Shaping a minibinder against a VapC family toxin

The target was a VapC family toxin of a type II toxin-antitoxin system from Chloroflexota: MPELALLDESVLVQYMAGDDGARMLIDKLLAGEVSLALTASTALHLWSHHVSDRKAEIHMSAMIRFIEQIPLTGDLAKIAGSIQARNRPDVSDEHEEIRLAELKAVNAATALETGMPIYSRDVDWYEGLGCQALSY

The starting design was a 65-residue minibinder: MVRLSDDDWEIIPDLVEEFRRFAEASGRASGPNAPRGARPLERYRQALIDATLELTEEAEERAAR

None of these binders was made or tested; all structures and binding effects are predictions.

The binder laid two helices across a largely helical surface. Its Ile11, Leu15, Leu48 and Leu55 covered the target stretch from Arg54 to Ala62, while its Phe19, Pro40 and Tyr44 gathered around target Leu30. Salt bridges flanked this core, including binder Asp8 to target Arg54, and binder Asp50 and Glu54 to target Arg65. Each variant was built on the best design so far, called the parent. Below, residues belong to the binder unless assigned to the target.

1. The Asp14 to Glu and Tyr44 to Phe variant was a keeper, predicted to bind better. Asp14 had made no steady contact, whereas the longer Glu lay against target Lys55 and formed a salt bridge with it. Phe44 traded the tyrosine's hydrogen bond to target His59 for packing, and still met target Leu30 and Met63. Either mutation could explain the gain, and both were carried forward.

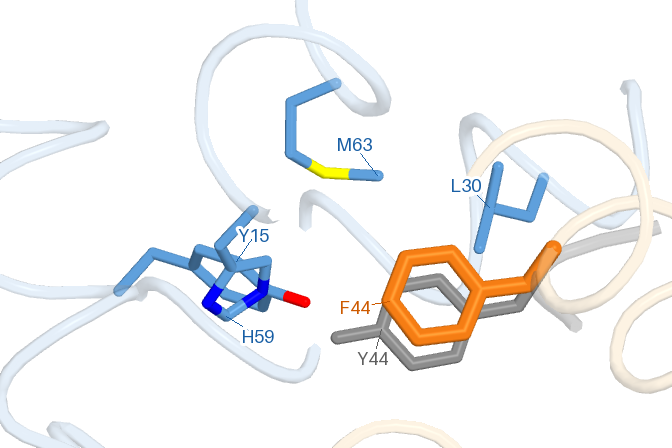
Tyr44 to Phe, with the old side chain in gray, the new in orange, and target Tyr15, Leu30, His59 and Met63 in blue. In every panel, a dashed line is a polar contact in that particular model; some don't hold up in repeat predictions, and the text doesn't count them.

2. Under Glu54 to Arg and Leu55 to Ala, the modelled interface became weaker, so the parent stayed. Reversing the charge at 54 removed the salt bridge to target Arg65. Leu55 had covered target Glu57, Ile58 and Ser61, but alanine's lone methyl only grazed the first. Both losses plausibly mattered.

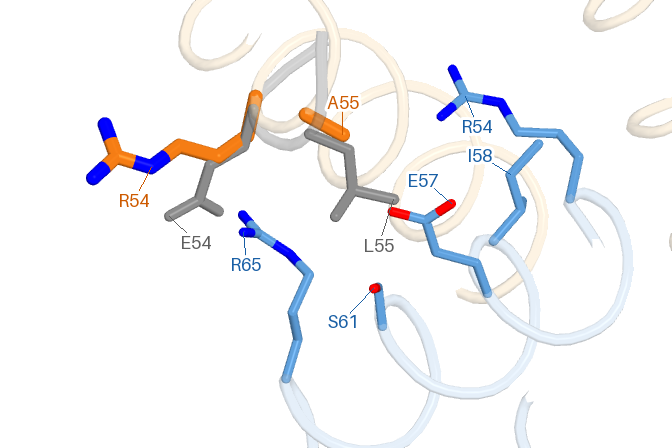
Leu55 to Ala and Glu54 to Arg, with target Glu57, Ile58, Ser61 and Arg65.

3. Phe22 to Ala with Arg28 to Ile was predicted to be about neutral for binding, and was not kept. Ala22 gave up the ring's packing on target Arg23 and Met24. Ile28 lost the salt bridges to target Asp27 and Glu33 but rested on target Arg23, Met24 and Asp27, which may have compensated.

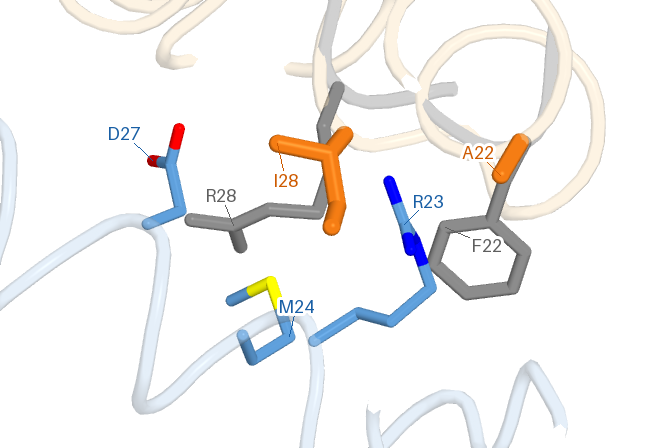
Arg28 to Ile and Phe22 to Ala, with the old binder laid onto the new pose beside target Arg23, Met24 and Asp27.

4. Ile11 to Gln and Thr56 to Gln sent predicted binding far below the parent's. Ile11 had nestled against target Arg54, Lys55 and Ile58, of which the polar Gln kept only the lysine. Gln56 lost the threonine's hydrogen bond to target Arg54, and Thr52 came off target Ile58. Poorer cover of that hydrophobic residue probably contributed.

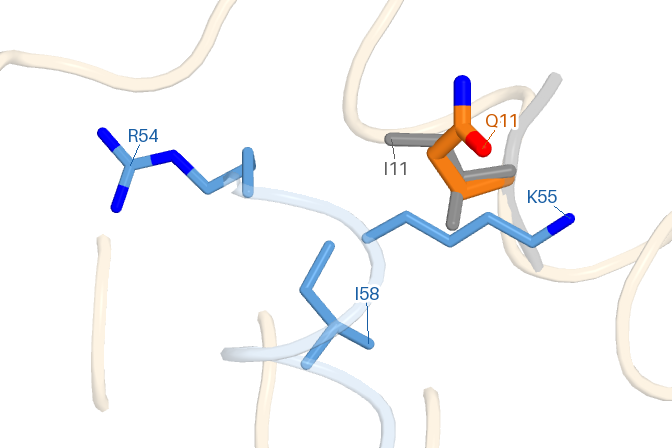
Ile11 to Gln, with target Arg54, Lys55 and Ile58.

5. The Pro40 to Leu and Glu54 to Asp variant was computed to bind better and became the parent. Leu40 kept proline's contacts with target Leu30 and Ala31 and also reached target Asp27, while the shorter Asp54 still paired with target Arg65. Some contacts lapsed, including Arg28's salt bridge to target Glu33. Leucine's wider reach is a plausible cause of the gain, though neither mutation was tried alone.

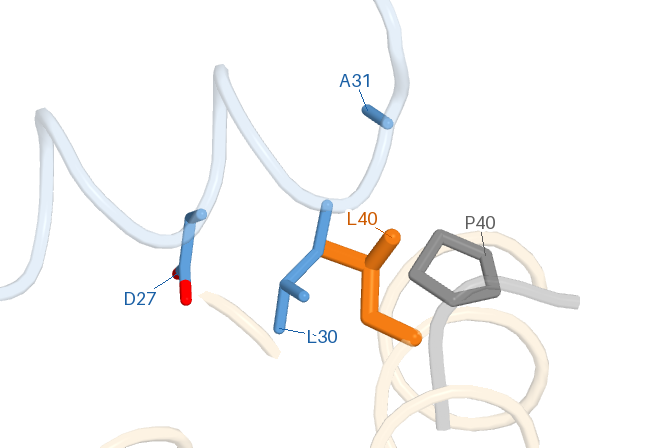
Pro40 to Leu, with target Asp27, Leu30 and Ala31.

6. With Ala25 to Arg and Ile49 to Arg, the interface was predicted to weaken. Neither position made steady contact with the target before or after. Thr52 lost its packing on target Ile58, but the contacts offer little explanation beyond that.

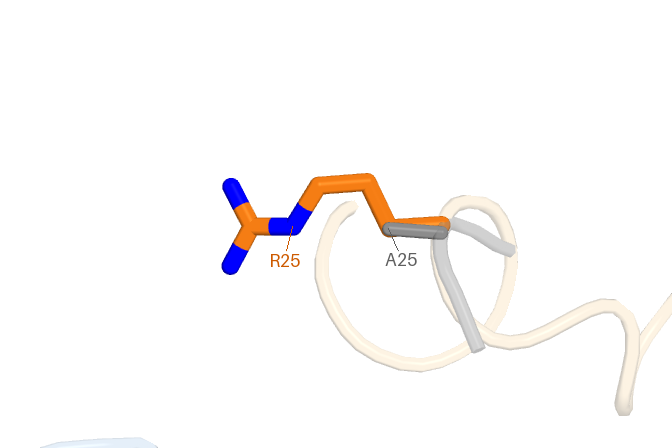
Ala25 to Arg, with no target residue near enough to be drawn.

7. Ala23 to Leu with Thr56 to Val was expected to be roughly neutral for binding, and the parent remained. Leu23 brushed target Asp27, where alanine had made no steady contact. Valine resembles threonine but lacks its hydroxyl, so the hydrogen bond to target Arg54 disappeared. That bond therefore looked dispensable, hinting that Ile11 was the costlier loss in variant 4.

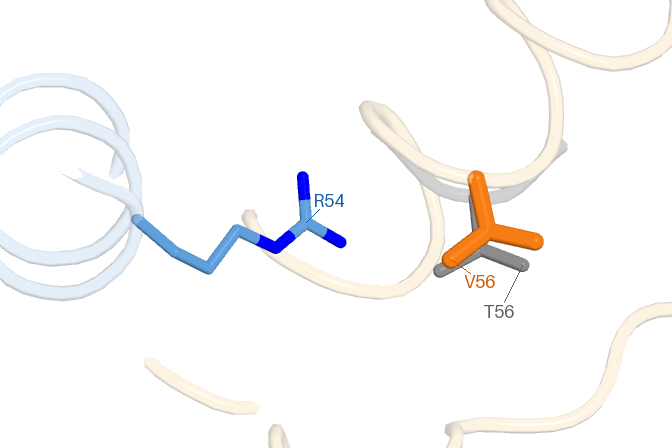
Thr56 to Val, with target Arg54.

8. Arg36 to Tyr and Leu41 to Ile lowered predicted binding sharply. In the parent, Arg36 formed a salt bridge with target Glu33, and Leu41 had no steady target contact. The variant could not be placed reliably, so its contacts are unknown. Losing the charge may have hurt, as may putting a beta-branched residue into a helix.

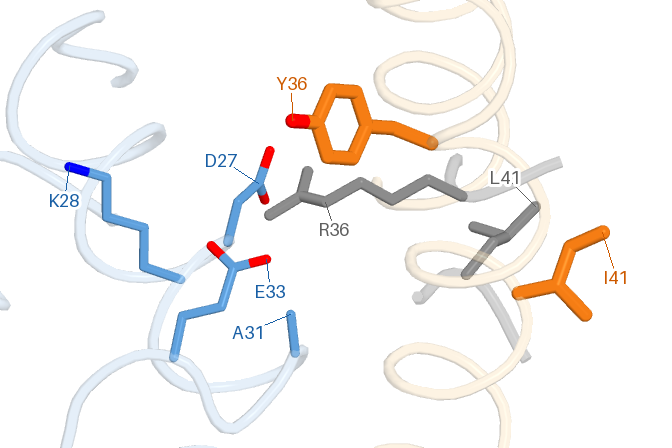
Arg36 to Tyr and Leu41 to Ile, laid onto the parent's pose beside target Asp27, Lys28, Ala31 and Glu33.

9. The Ala51 to Gln and Asp54 to Glu variant was dropped, as it was predicted to bind worse. Gln51 retained alanine's packing on target Ser61 and Ala62 and added target Arg65, with which Glu54 still formed a salt bridge. Leu55, however, left target Ser61. Perhaps glutamine crowded a spot where the helices met closely.

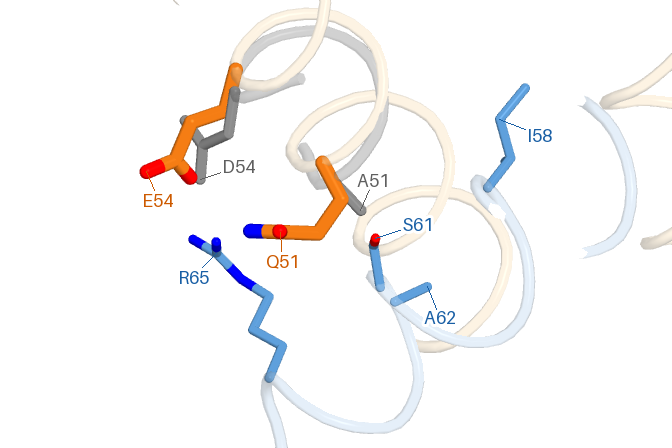
Ala51 to Gln and Asp54 to Glu, with target Ile58, Ser61, Ala62 and Arg65.

10. Under Phe44 to Ile and Leu55 to Val, the computed interface became much weaker. The Phe44 ring had pressed against target His59 and Met63, whereas Ile only skimmed target Leu30, Met63 and Phe66. Val55 held target Glu57 but missed target Ile58 and Ser61. Both replacements were still hydrophobic, suggesting that size and shape mattered too.

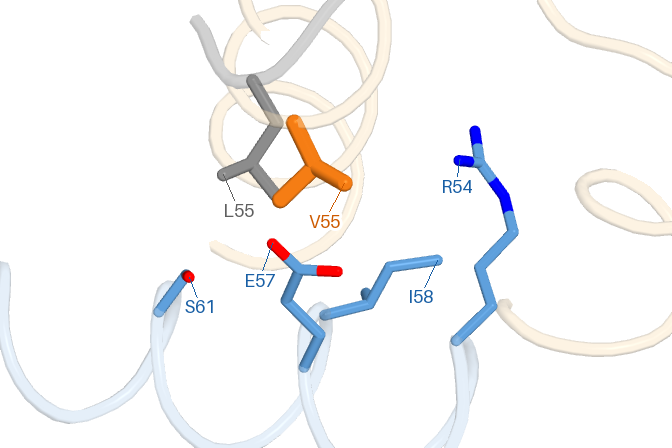
Leu55 to Val, with target Arg54, Glu57, Ile58 and Ser61.

11. Phe22 to Ala with Arg28 to Ile, now on the newer parent, was again predicted to be about neutral and was not kept. Position 22 lost its packing on target Gly18 and Arg23, and position 28 lost its packing on target Met24 and Asp27, along with the salt bridge to the latter. Both replacements made only glancing contact, although Phe19 gained packing and a backbone hydrogen bond with target Arg23. This edge of the interface appeared forgiving.

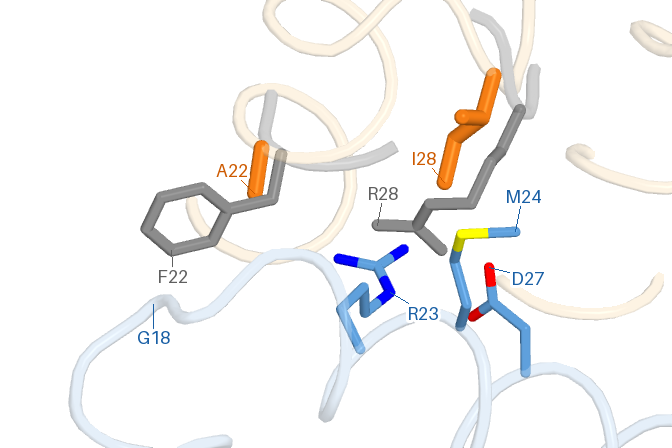
Arg28 to Ile and Phe22 to Ala, with target Gly18, Arg23, Met24 and Asp27.

12. Leu15 to Gln and Leu48 to Met brought predicted binding down from the parent's. Gln15 stayed on target Lys55 and His59 and hydrogen-bonded to that lysine's backbone, but lost target Ile58. Met48 kept target Ile58 and Ala62 and added target His59. The new contacts apparently did not repay the loss of leucine's nonpolar fit, or of Glu18's salt bridge to target Lys55.

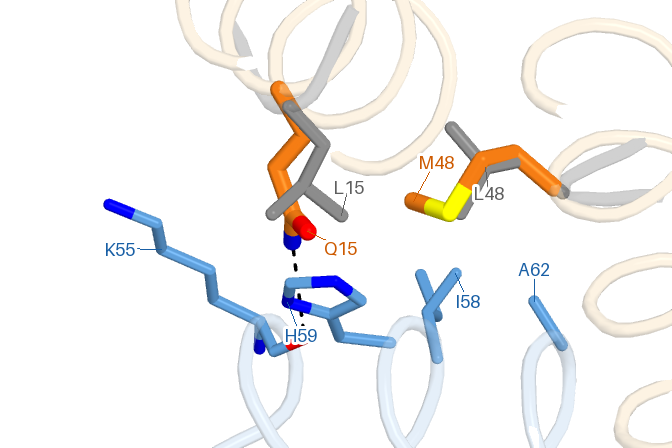
Leu15 to Gln and Leu48 to Met, with target Lys55, Ile58, His59 and Ala62.

13. The Asp50 to Leu and Leu55 to Phe variant was modelled as binding far worse and was dropped. Leu50 lay against target Arg65 but could not replace aspartate's salt bridge. Phe55, despite its bulk, kept only target Glu57, losing target Ile58 and Ser61. A flat ring probably fitted this spot less well than leucine's forked tip.

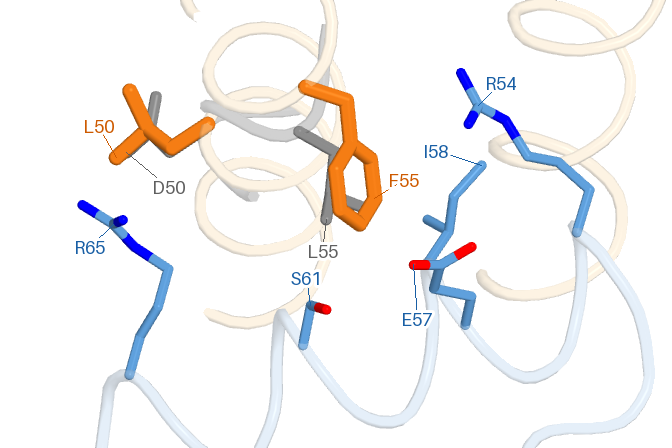
Leu55 to Phe and Asp50 to Leu, with target Glu57, Ile58, Ser61 and Arg65.

14. With Asp8 to Phe and Glu14 to Gln, the predicted interface grew weaker. The two acids had formed salt bridges with target Arg54 and Lys55, respectively. Phe8 merely grazed target Arg54 and Ile58, and Gln14 hardly met target Lys55. Because Gln is about the size of Glu, that lost contact suggests a need for charge as well as reach.

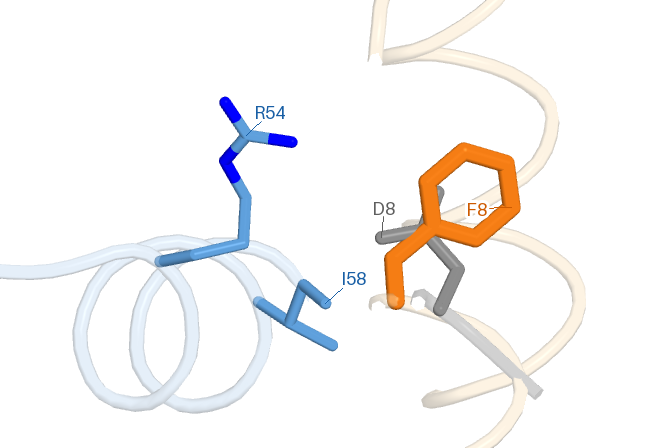
Asp8 to Phe, with target Arg54 and Ile58.

15. Leu15 to Trp with Leu40 to Arg was predicted to be highly detrimental to binding. Leu15 had sat against target Lys55, Ile58 and His59, and Leu40 against target Asp27, Leu30 and Ala31. No trustworthy bound arrangement emerged, so excess bulk at 15 and a charge on the largely nonpolar patch at 40 remain only possible causes.

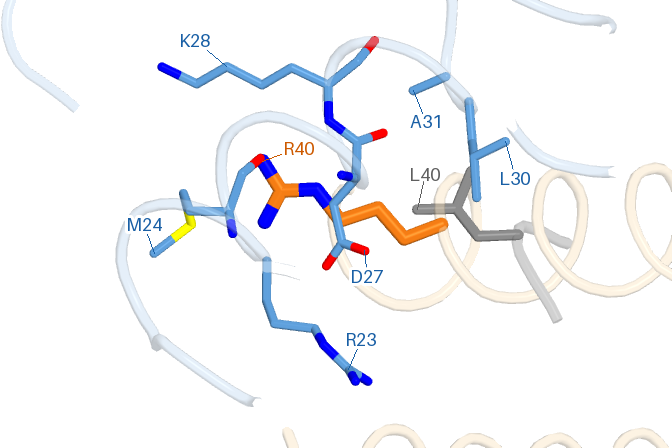
Leu40 to Arg, with target residues including Asp27, Lys28, Leu30 and Ala31.

16. Glu14 to Asp and Leu15 to Val reduced computed binding relative to the parent. Asp14 kept the charge but lost the salt bridge to target Lys55, mirroring variant 1. Val15 still met target Lys55 and His59 but no longer target Ile58. Each side chain was one carbon shorter, and both seemed to fall short of their partners.

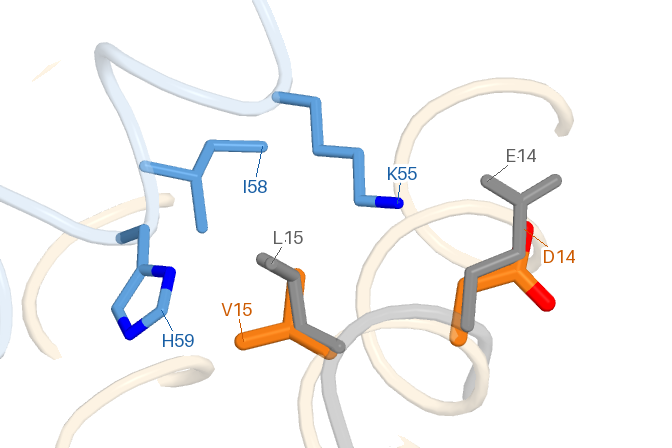
Leu15 to Val and Glu14 to Asp, with target Lys55, Ile58 and His59.

The best design was variant 5, carrying Asp14 to Glu, Pro40 to Leu, Tyr44 to Phe and Glu54 to Asp. It was predicted to bind far better than the start, with a confidently modelled interface.

Its sequence was: MVRLSDDDWEIIPELVEEFRRFAEASGRASGPNAPRGARLLERFRQALIDATLDLTEEAEERAAR

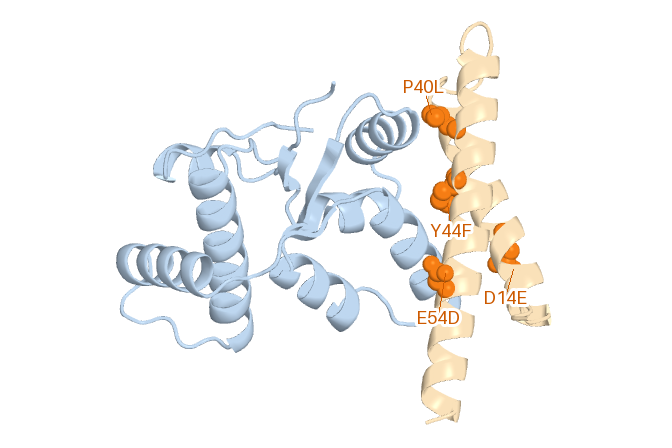
The final complex, with the target in pale blue, the binder in pale orange, and side chains that differ from the start as orange spheres.

Since mutations came in pairs, the preferences of single positions are inferences. The predictions favor a closely fitted hydrophobic core: Ile11, Leu15, Leu48 and Leu55 around target Ile58, Phe44 against target His59 and Met63, Leu40 over target Leu30 and Ala31, and a small Ala51 facing target Ser61 and Ala62. Around it they favor complementary charges: Asp8 for target Arg54, the longer Glu14 for target Lys55, acids at 50 and 54 for target Arg65, and possibly Arg36 for target Glu33.

Positions 22, 23 and 28 tolerated the changes tried, as did 56 with valine. The predictions argue against removing the acids that face the target's basic residues, putting polar side chains into the core, or resizing its hydrophobic ones, especially at 15 and 55, where every variant that replaced leucine fared worse.